Interviewer: Which surface does the binder cover?

Designer: A patch of the bacterial protein YjdM where strands carrying leucines and a methionine meet lysine-bearing loops. The binder, a nanobody, lies across it mainly with its CDR3 loop. All structures and binding effects here are computed and would need experiments to confirm them.

Interviewer: The target sequence is: MSTLPPCPKCHSEFTYEDGGVYICPECAHEWSTQAAAPAETAERVYRDSAGNVLQDGDTVTVIKDLKLKGSAGVIKMGTKVKNIRLVDSDHDIDCKIDGLGAMSLKSEFVKKV

The starting nanobody, our first template, is: QVQLQESGGGLVQAGGSLRLSCAASRSLDDIEEMNWYRQPPGMQRELVATITNDGIIKYADSVKGRFTISRDRARNTVYLQMNSLKPEDTGVYYCNALIRIIYSDDTVGYWGQGTQVTVSS

Computed backbone of the complex, before any changes:
Amino acid sequence: MSTLPPCPKCHSEFTYEDGGVYICPECAHEWSTQAAAPAETAERVYRDSAGNVLQDGDTVTVIKDLKLKGSAGVIKMGTKVKNIRLVDSDHDIDCKIDGLGAMSLKSEFVKKV
Amino acid sequence: QVQLQESGGGLVQAGGSLRLSCAASRSLDDIEEMNWYRQPPGMQRELVATITNDGIIKYADSVKGRFTISRDRARNTVYLQMNSLKPEDTGVYYCNALIRIIYSDDTVGYWGQGTQVTVSS
């Protein structure tokens, strides 16, 4: 049974592997066996301050007091943040923190529970 | 903590205008930048306009020439004047404030609850 992908150019199912590349005999197209998944759609991996992988819906805690400019206050170490959403932005995490409202935080300031 | 309250949204005909307001609970002097985002129906939130504390203004290409961000430091309020509105401008508009963490180059973001803008054709 063939596990080879069809040709991305002509969709031929007669593709074969040679020397670390796929080859289509119909259109002579060649592509890498190591790049079977499109590289332009690679998902980001979000890690907490300890290197644990984060996912949408995780619960995290703030790992240190985040003292804010002016008299805007402090986000205290140990603050529990439930049901996080990971975003592709300058801040890694969108969340809602009780008493503080809707916020964005970098993942390096939190630890997965 | 920083609280943000958006207002001024509504239903408007294409070609019309709206002015959004975002009132901050803290002095704008303490805020590194104020942003307007919008979330079109069924799409991800996208940046619309930015004003930094030192007065640098940036716009998304899709709104340049039609939208103007401004602020009133005395009222701790940022505005978004939206002219020549199009149906594709429809969405929930959010105010966002970035606050610097002391002794760091990093910020924390605060968000308002959003105001609906609907542009009918």

Numbering runs sequentially along each chain. Substituted residues are always the binder's, and the residues they touch are the target's.

The first mutant has glutamate in place of Ile102, lysine in place of Val108 and methionine in place of Tyr110. All three original residues rest on the target's Leu68. How does it stack up against the template?

Designer: Far behind in predicted binding, with no reliable pose. Two new charges near a hydrophobic patch are a plausible cause.

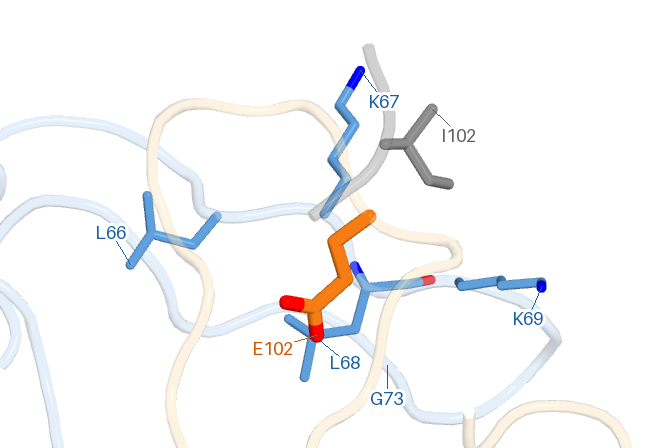
Glutamate in place of Ile102, overlaid on the template's pose near target Lys67, Leu68 and Lys69, with the old side chain gray, the new orange and the target blue. In every panel, a dashed line is a polar contact in that particular model; the text counts only contacts that most of the models share.

Interviewer: Take asparagine in place of Asp106, isoleucine in place of Thr107 and isoleucine in place of Val108. The originals respectively salt-bridge to Lys106, hydrogen-bond to His91 and nestle against Leu68, Ile75, Met103 and Leu105. Does this undermine the template?

Designer: Yes, severely, the predictions say. No trustworthy pose emerges. Lost polar partners or crowding at 108 could be responsible.

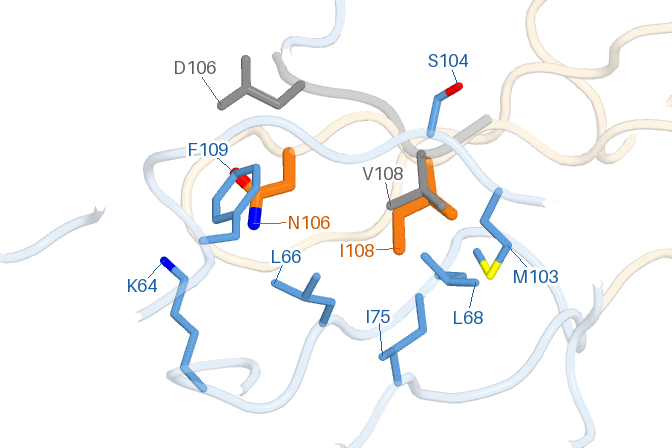
Isoleucine at 108 and asparagine at 106, overlaid on the template's pose near target Leu68, Met103 and Phe109.

Interviewer: Is binding likely to be reinforced by aspartate in place of Asn53, lysine in place of Ile99 and histidine in place of Gly109? Asn53 grazes Lys69, Ile99 touches Leu68, and Gly109 pairs backbones with Ser104.

Designer: No, it is predicted to be much weaker, and the pose is uncertain. Lysine may suit the hydrophobic Leu68 poorly.

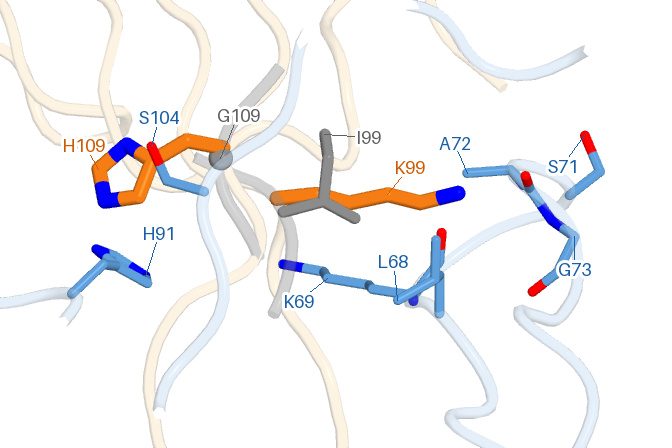
Lysine at 99 and histidine at 109, overlaid on the template's pose near target Leu68, His91 and Ser104.

Interviewer: How about valine in place of Ile99, lysine in place of Arg100 and tyrosine in place of Asp106? Arg100 lies along Lys69, bonding to its backbone, between the Leu68 contact and the salt bridge in sequence.

Designer: Far behind in the predictions, with no dependable pose. Two substitutions are conservative, so I suspect the lost aspartate.

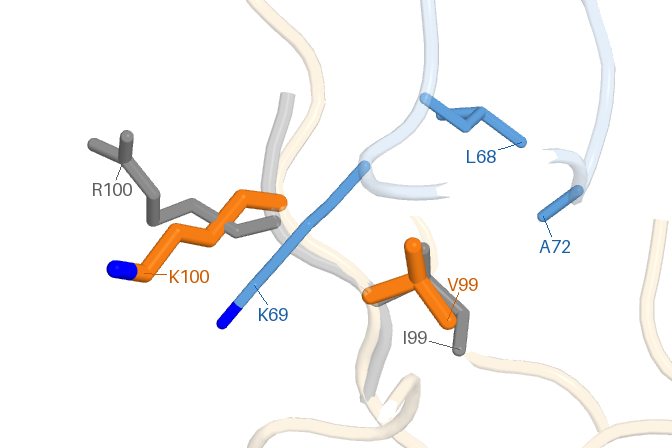
Lysine at 100 and valine at 99, overlaid on the template's pose near target Leu68, Lys69 and Ala72.

Interviewer: In CDR1, Arg26 hydrogen-bonds to Ser71. Does serine in place of Arg26 undermine the template?

Designer: No, it is predicted to build on it, and becomes the template. Serine only brushes Ser71, but the binder's Val2 now meets Ala72. Removing the long arginine may let the N-terminus settle closer.

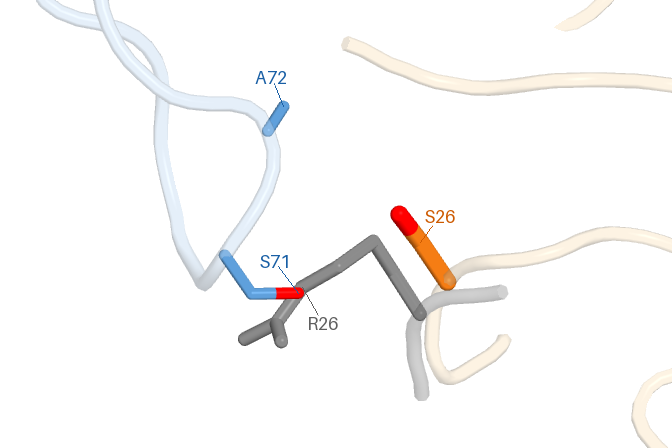
Serine in place of Arg26, with target Ser71 and Ala72.

Interviewer: Consider isoleucine in place of Leu98, glutamate in place of Ile102 and proline in place of Asp106. The originals touch His91, Lys67 through Lys69, and Lys106, respectively. Is binding likely reinforced?

Designer: No, likely badly undermined, with no convincing pose. Proline removes the salt bridge and restricts the backbone, while glutamate replaces a hydrophobic contact. Either could matter.

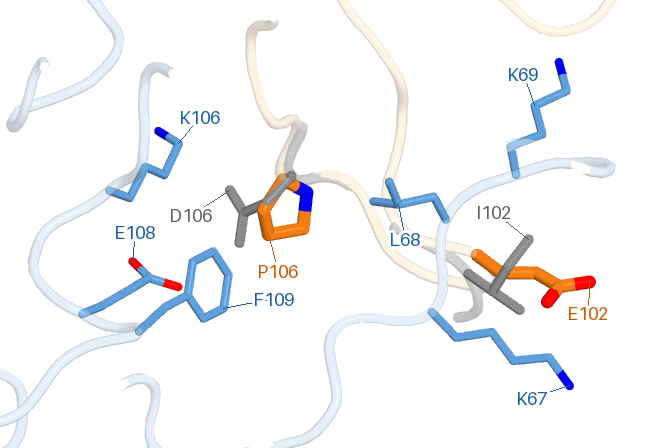
Glutamate at 102 and proline at 106, with target Lys67, Leu68, Lys106 and Phe109.

Interviewer: How does valine in place of Ile102 stack up alone? The isoleucine bonds to the backbone of Lys67 and lies against Lys67, Leu68 and Lys69.

Designer: Roughly level in predicted binding, so the template stays. Valine loses only the Lys69 contact, suggesting that a smaller branched hydrophobe suffices.

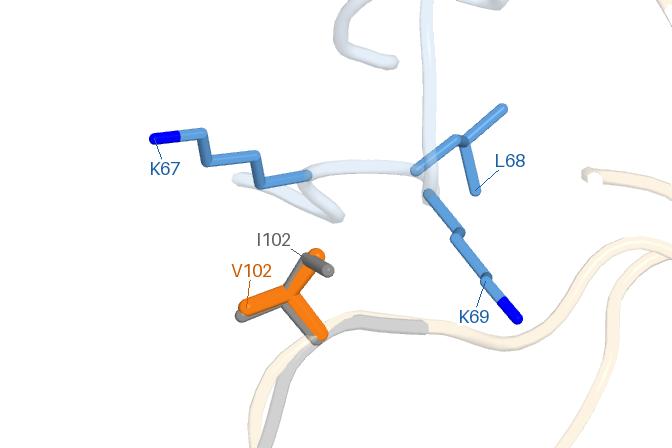
Valine in place of Ile102, with target Lys67, Leu68 and Lys69.

Interviewer: Now leucine in place of Ser26, aspartate in place of Thr107 and tyrosine in place of Gly109. The originals skim Ser71, hydrogen-bond to His91 and pair with Ser104. Does that undermine the template?

Designer: No, predicted binding improves, and all three carry forward. Leu26 reaches Ala72, and Asp107 keeps the His91 bonds. Tyr109 retains the backbone pairing and lies against His91 and Ser104, plausibly covering surface that glycine leaves bare. The binder's Ile99 and Tyr110 also gain contact with Ala72, while Gln1 loses its bond there. The credit can't be divided.

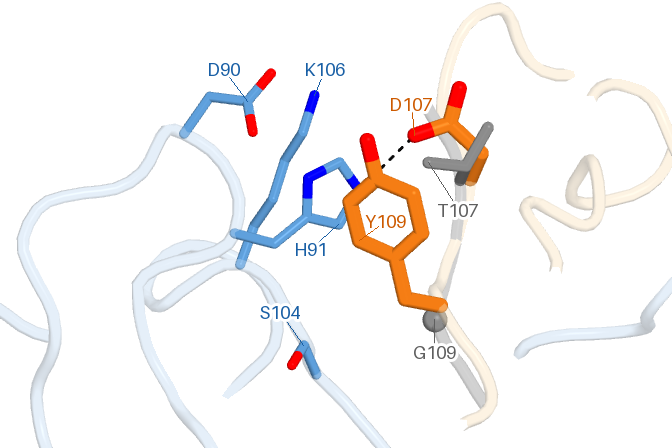
Tyrosine at 109 and aspartate at 107, with target His91, Ser104 and Lys106.

Interviewer: Is binding likely reinforced by phenylalanine in place of that Tyr109, against His91 and Ser104?

Designer: No, likely left as is, and tyrosine stays. The contacts persist, so the hydroxyl seems dispensable.

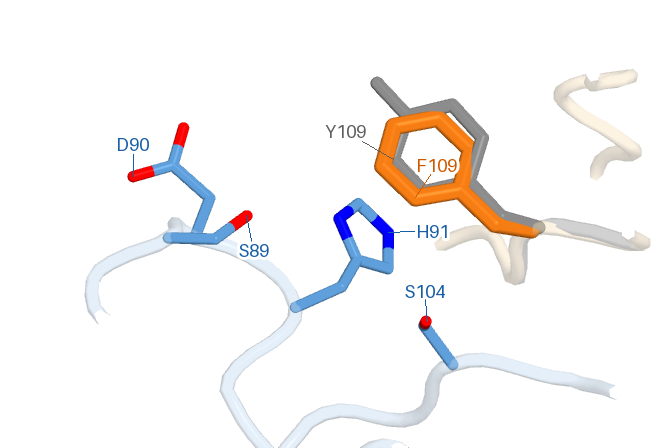
Phenylalanine in place of Tyr109, with target His91 and Ser104.

Interviewer: How does the mutant with valine in place of Ile99, threonine in place of Asp107 and glycine in place of Tyr109 compare? Ile99 now touches Ala72, and the other two hold His91.

Designer: It is predicted to fall behind. Valine shifts to Lys69 and threonine keeps the hydrogen bonds, but the ring's packing disappears, which probably contributes. The binder's Arg45 also nears the like-charged target Arg85.

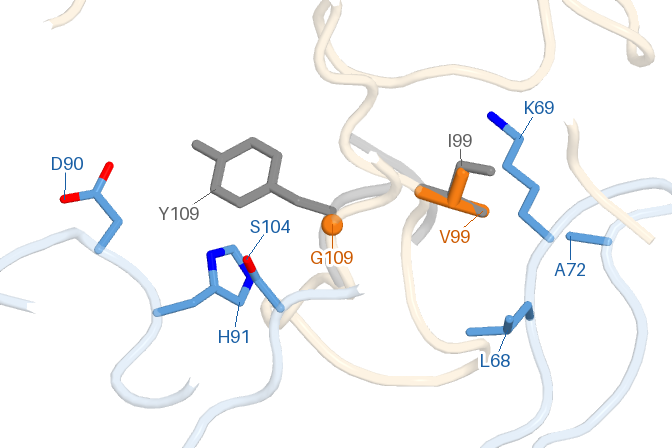
Glycine at 109 and valine at 99, with target Lys69, Ala72, His91 and Ser104.

Interviewer: Take alanine in place of Ile101, serine in place of Tyr109 and threonine in place of Tyr110. Ile101 contacts Leu66 and Phe109, Tyr109 covers His91, and Tyr110 touches Leu68, Leu100 and Met103. Is the template undermined?

Designer: Yes, according to the predictions. Alanine hardly reaches the target, and serine and threonine hold only hydrogen bonds involving the backbone. Salt bridges rearrange, but shrinking three side chains together probably sacrifices too much packing.

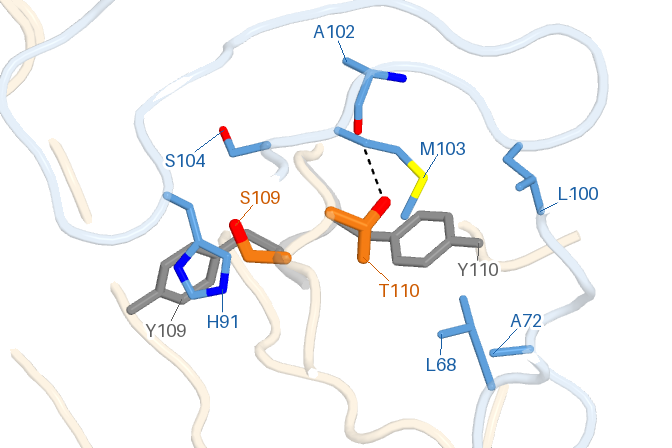
Serine at 109 and threonine at 110, with target Leu68, His91, Ala102 and Met103.

Interviewer: Would methionine in place of Asp30, tyrosine in place of Ile99 and glutamine in place of Tyr109 reinforce binding? The originals meet Gly70, Ala72, and His91 with Ser104, respectively.

Designer: No, a large loss is predicted, with no credible pose. Tyrosine may be too bulky at 99, and 109 loses its ring.

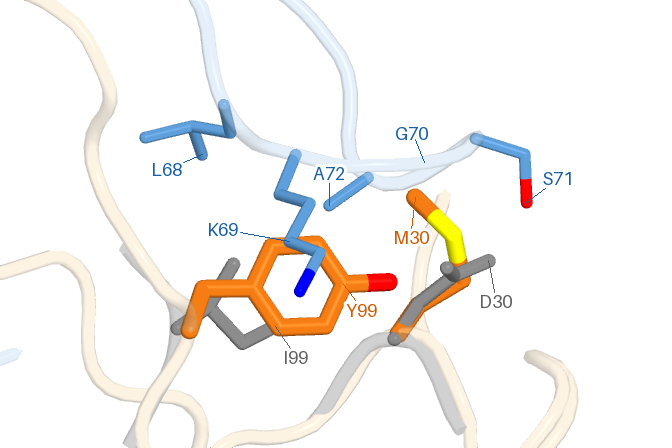
Methionine at 30 and tyrosine at 99, overlaid on the template's pose near target Leu68, Gly70 and Ala72.

Interviewer: Where do tryptophan in place of Arg100, phenylalanine in place of Tyr109 and tryptophan in place of Tyr110 leave us? Arg100 pairs with Lys69, Tyr109 covers His91, and Tyr110 hydrogen-bonds to Ala72's backbone beside its hydrophobic contacts.

Designer: Far behind in predicted binding. Most contacts survive, though Trp110 bonds to the target's Leu100 instead, so they explain little. Phenylalanine alone is neutral, which points toward one or both tryptophans.

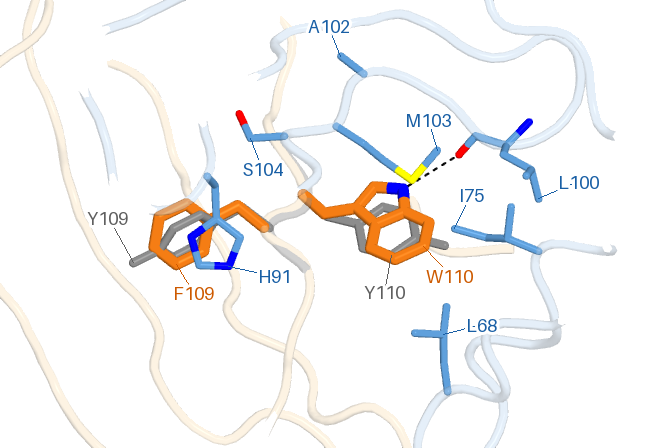
Tryptophan at 110 and phenylalanine at 109, with target Leu68, His91, Leu100 and Met103.

Interviewer: Do methionine in place of Leu26, asparagine in place of Asp30 and tyrosine in place of Val108 undermine the template? The originals touch Ala72, Gly70, and the cluster of Leu68, Met103 and Leu105.

Designer: Yes, heavily, in the predictions, and the pose is unreliable. Valine's pocket probably cannot accommodate a ring.

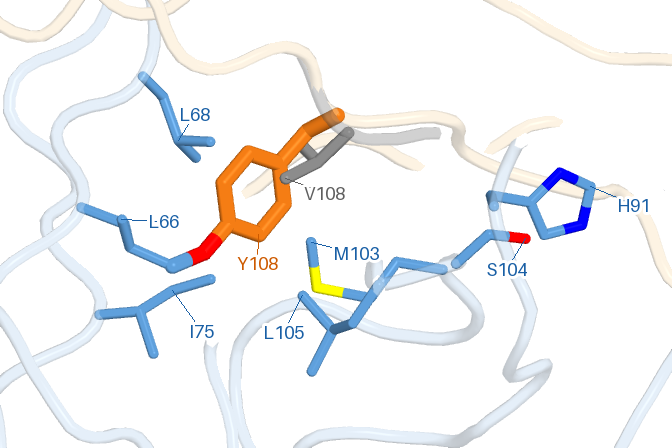
Tyrosine in place of Val108, with target Leu68, Ile75, Met103 and Leu105.

Interviewer: Is reinforcement likely from serine in place of Ile99, tryptophan in place of Asp106 and tyrosine in place of Asp107? The originals engage Ala72, Lys106 and His91.

Designer: No, binding is expected to be far weaker, with no settled pose. Swapping both aspartates for large rings may disrupt the loop's polar anchoring, and serine offers little packing.

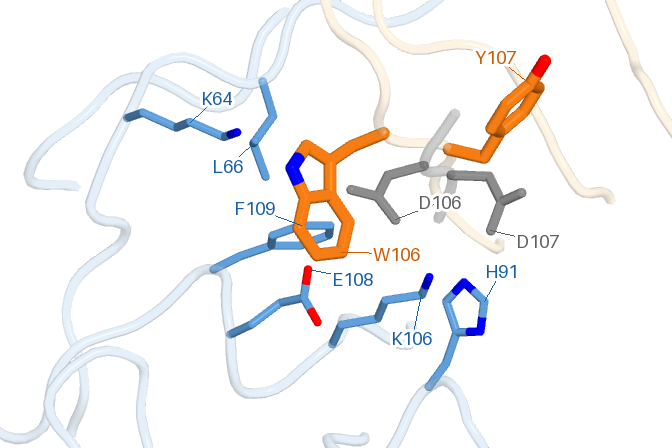
Tryptophan at 106 and tyrosine at 107, overlaid on the template's pose near target His91, Lys106 and Phe109.

Interviewer: How do leucine in place of Asp30, leucine in place of Val108 and tryptophan in place of Tyr110 stack up? Asp30 touches Gly70, while the other two share Leu68 and Met103.

Designer: Far behind, by prediction. Leu30 keeps Gly70, Leu108 trades Met103 for the target's Phe109, and Trp110 adds Ile75. The binder's Ile99 loses Ala72, so the added bulk may displace the loop.

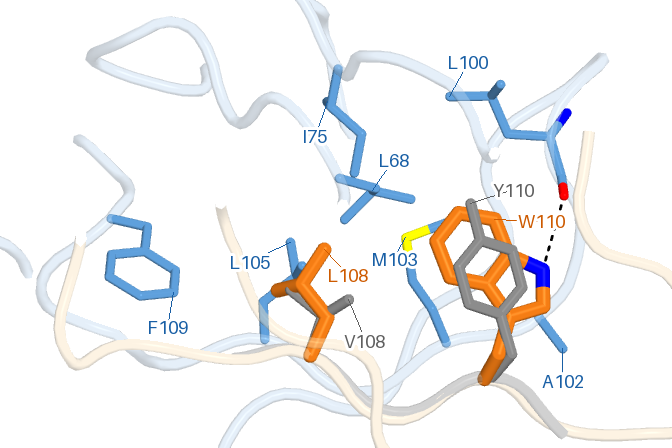
Leucine at 108 and tryptophan at 110, with target Leu68, Ile75, Met103 and Phe109.

Interviewer: Take threonine in place of Asp29, histidine in place of Asp30 and serine in place of Tyr110. The aspartates graze Lys69 and touch Gly70, and the tyrosine spans Leu68, Leu100 and Met103. Is the template undermined?

Designer: No, this mutant is predicted to build on it, and takes over. Thr29 makes no lasting contact, His30 keeps Gly70, and Ser110 only skims Ala102 and Met103. However, the binder's Val2 gains a backbone bond to Ala72, and Ile99 regains Leu68. Removing the ring may let neighbours seat better, although threonine at 110 appears in a poorer mutant, and the CDR1 changes could matter too.

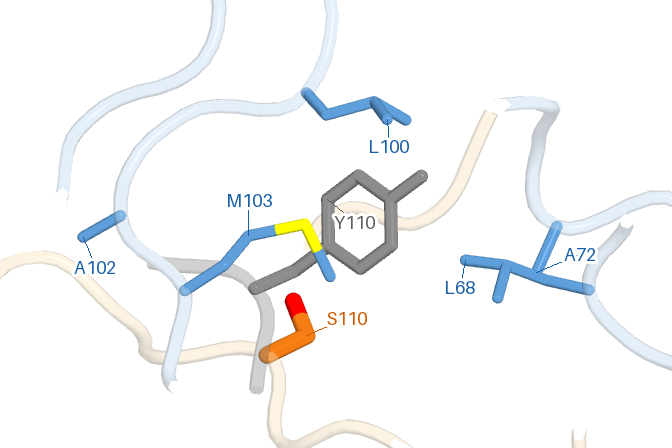
Serine in place of Tyr110, with target Leu68, Ala72, Ala102 and Met103.

Interviewer: Is binding likely reinforced by leucine in place of Ile57, threonine in place of Asp107 and glycine in place of Tyr109? Ile57 has no stable target contact, and the others hold His91.

Designer: No, likely greatly undermined. Leu57 stays clear of the target and the hydrogen bonds remain, but the packing on His91 and Ser104 goes. Reverting 107 and 109 together again accompanies a loss, plausibly through the missing ring.

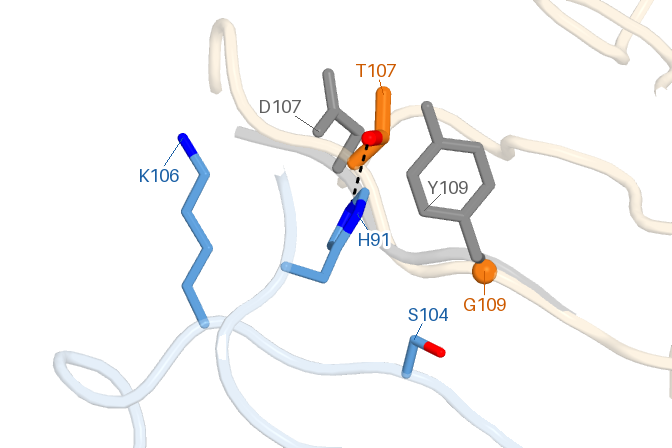
Glycine at 109 and threonine at 107, with target His91, Ser104 and Lys106.

Interviewer: Which design comes out best overall?

Designer: The one carrying Leu26, Thr29, His30, Asp107, Tyr109 and Ser110. Its interface is confidently modelled, and its predicted binding is far better than the start's. Its sequence is: QVQLQESGGGLVQAGGSLRLSCAASLSLTHIEEMNWYRQPPGMQRELVATITNDGIIKYADSVKGRFTISRDRARNTVYLQMNSLKPEDTGVYYCNALIRIIYSDDDVYSWGQGTQVTVSS

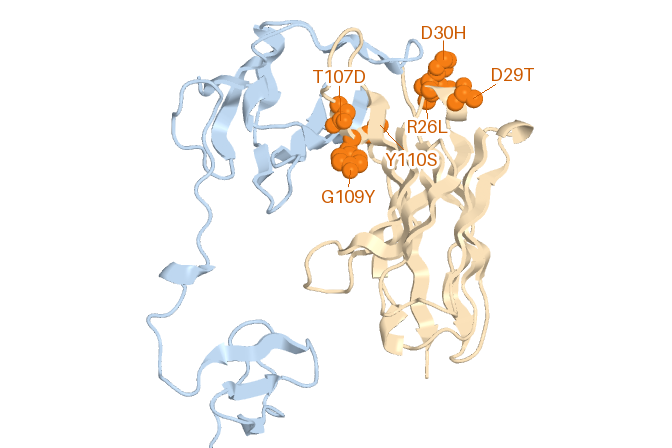
The final complex, with the target pale blue, the binder pale orange and side chains differing from the start as orange spheres.

Interviewer: What does this target want from a binder?

Designer: The predictions favor backbone pairing from binder positions 100, 102, 109 and 111 to the target's Lys69, Lys67, Ser104 and Ala102. Around Leu68 and Leu66, they favor branched hydrophobes: isoleucine at 99 and 101, isoleucine or valine at 102, and valine at 108. An aromatic ring at 109 suits His91, with a hydrogen-bonding side chain at 107. The binder's Glu32, Arg45 and Asp106 supply salt bridges to Lys69, Asp94 and Lys106.

They disfavor arginine at 26, and mutants that put charges into the hydrophobic patch, enlarge Val108, replace Asp106 or carry tryptophan at 110. Apart from the arginine, those warnings rest on combined substitutions, so the individual blame is uncertain.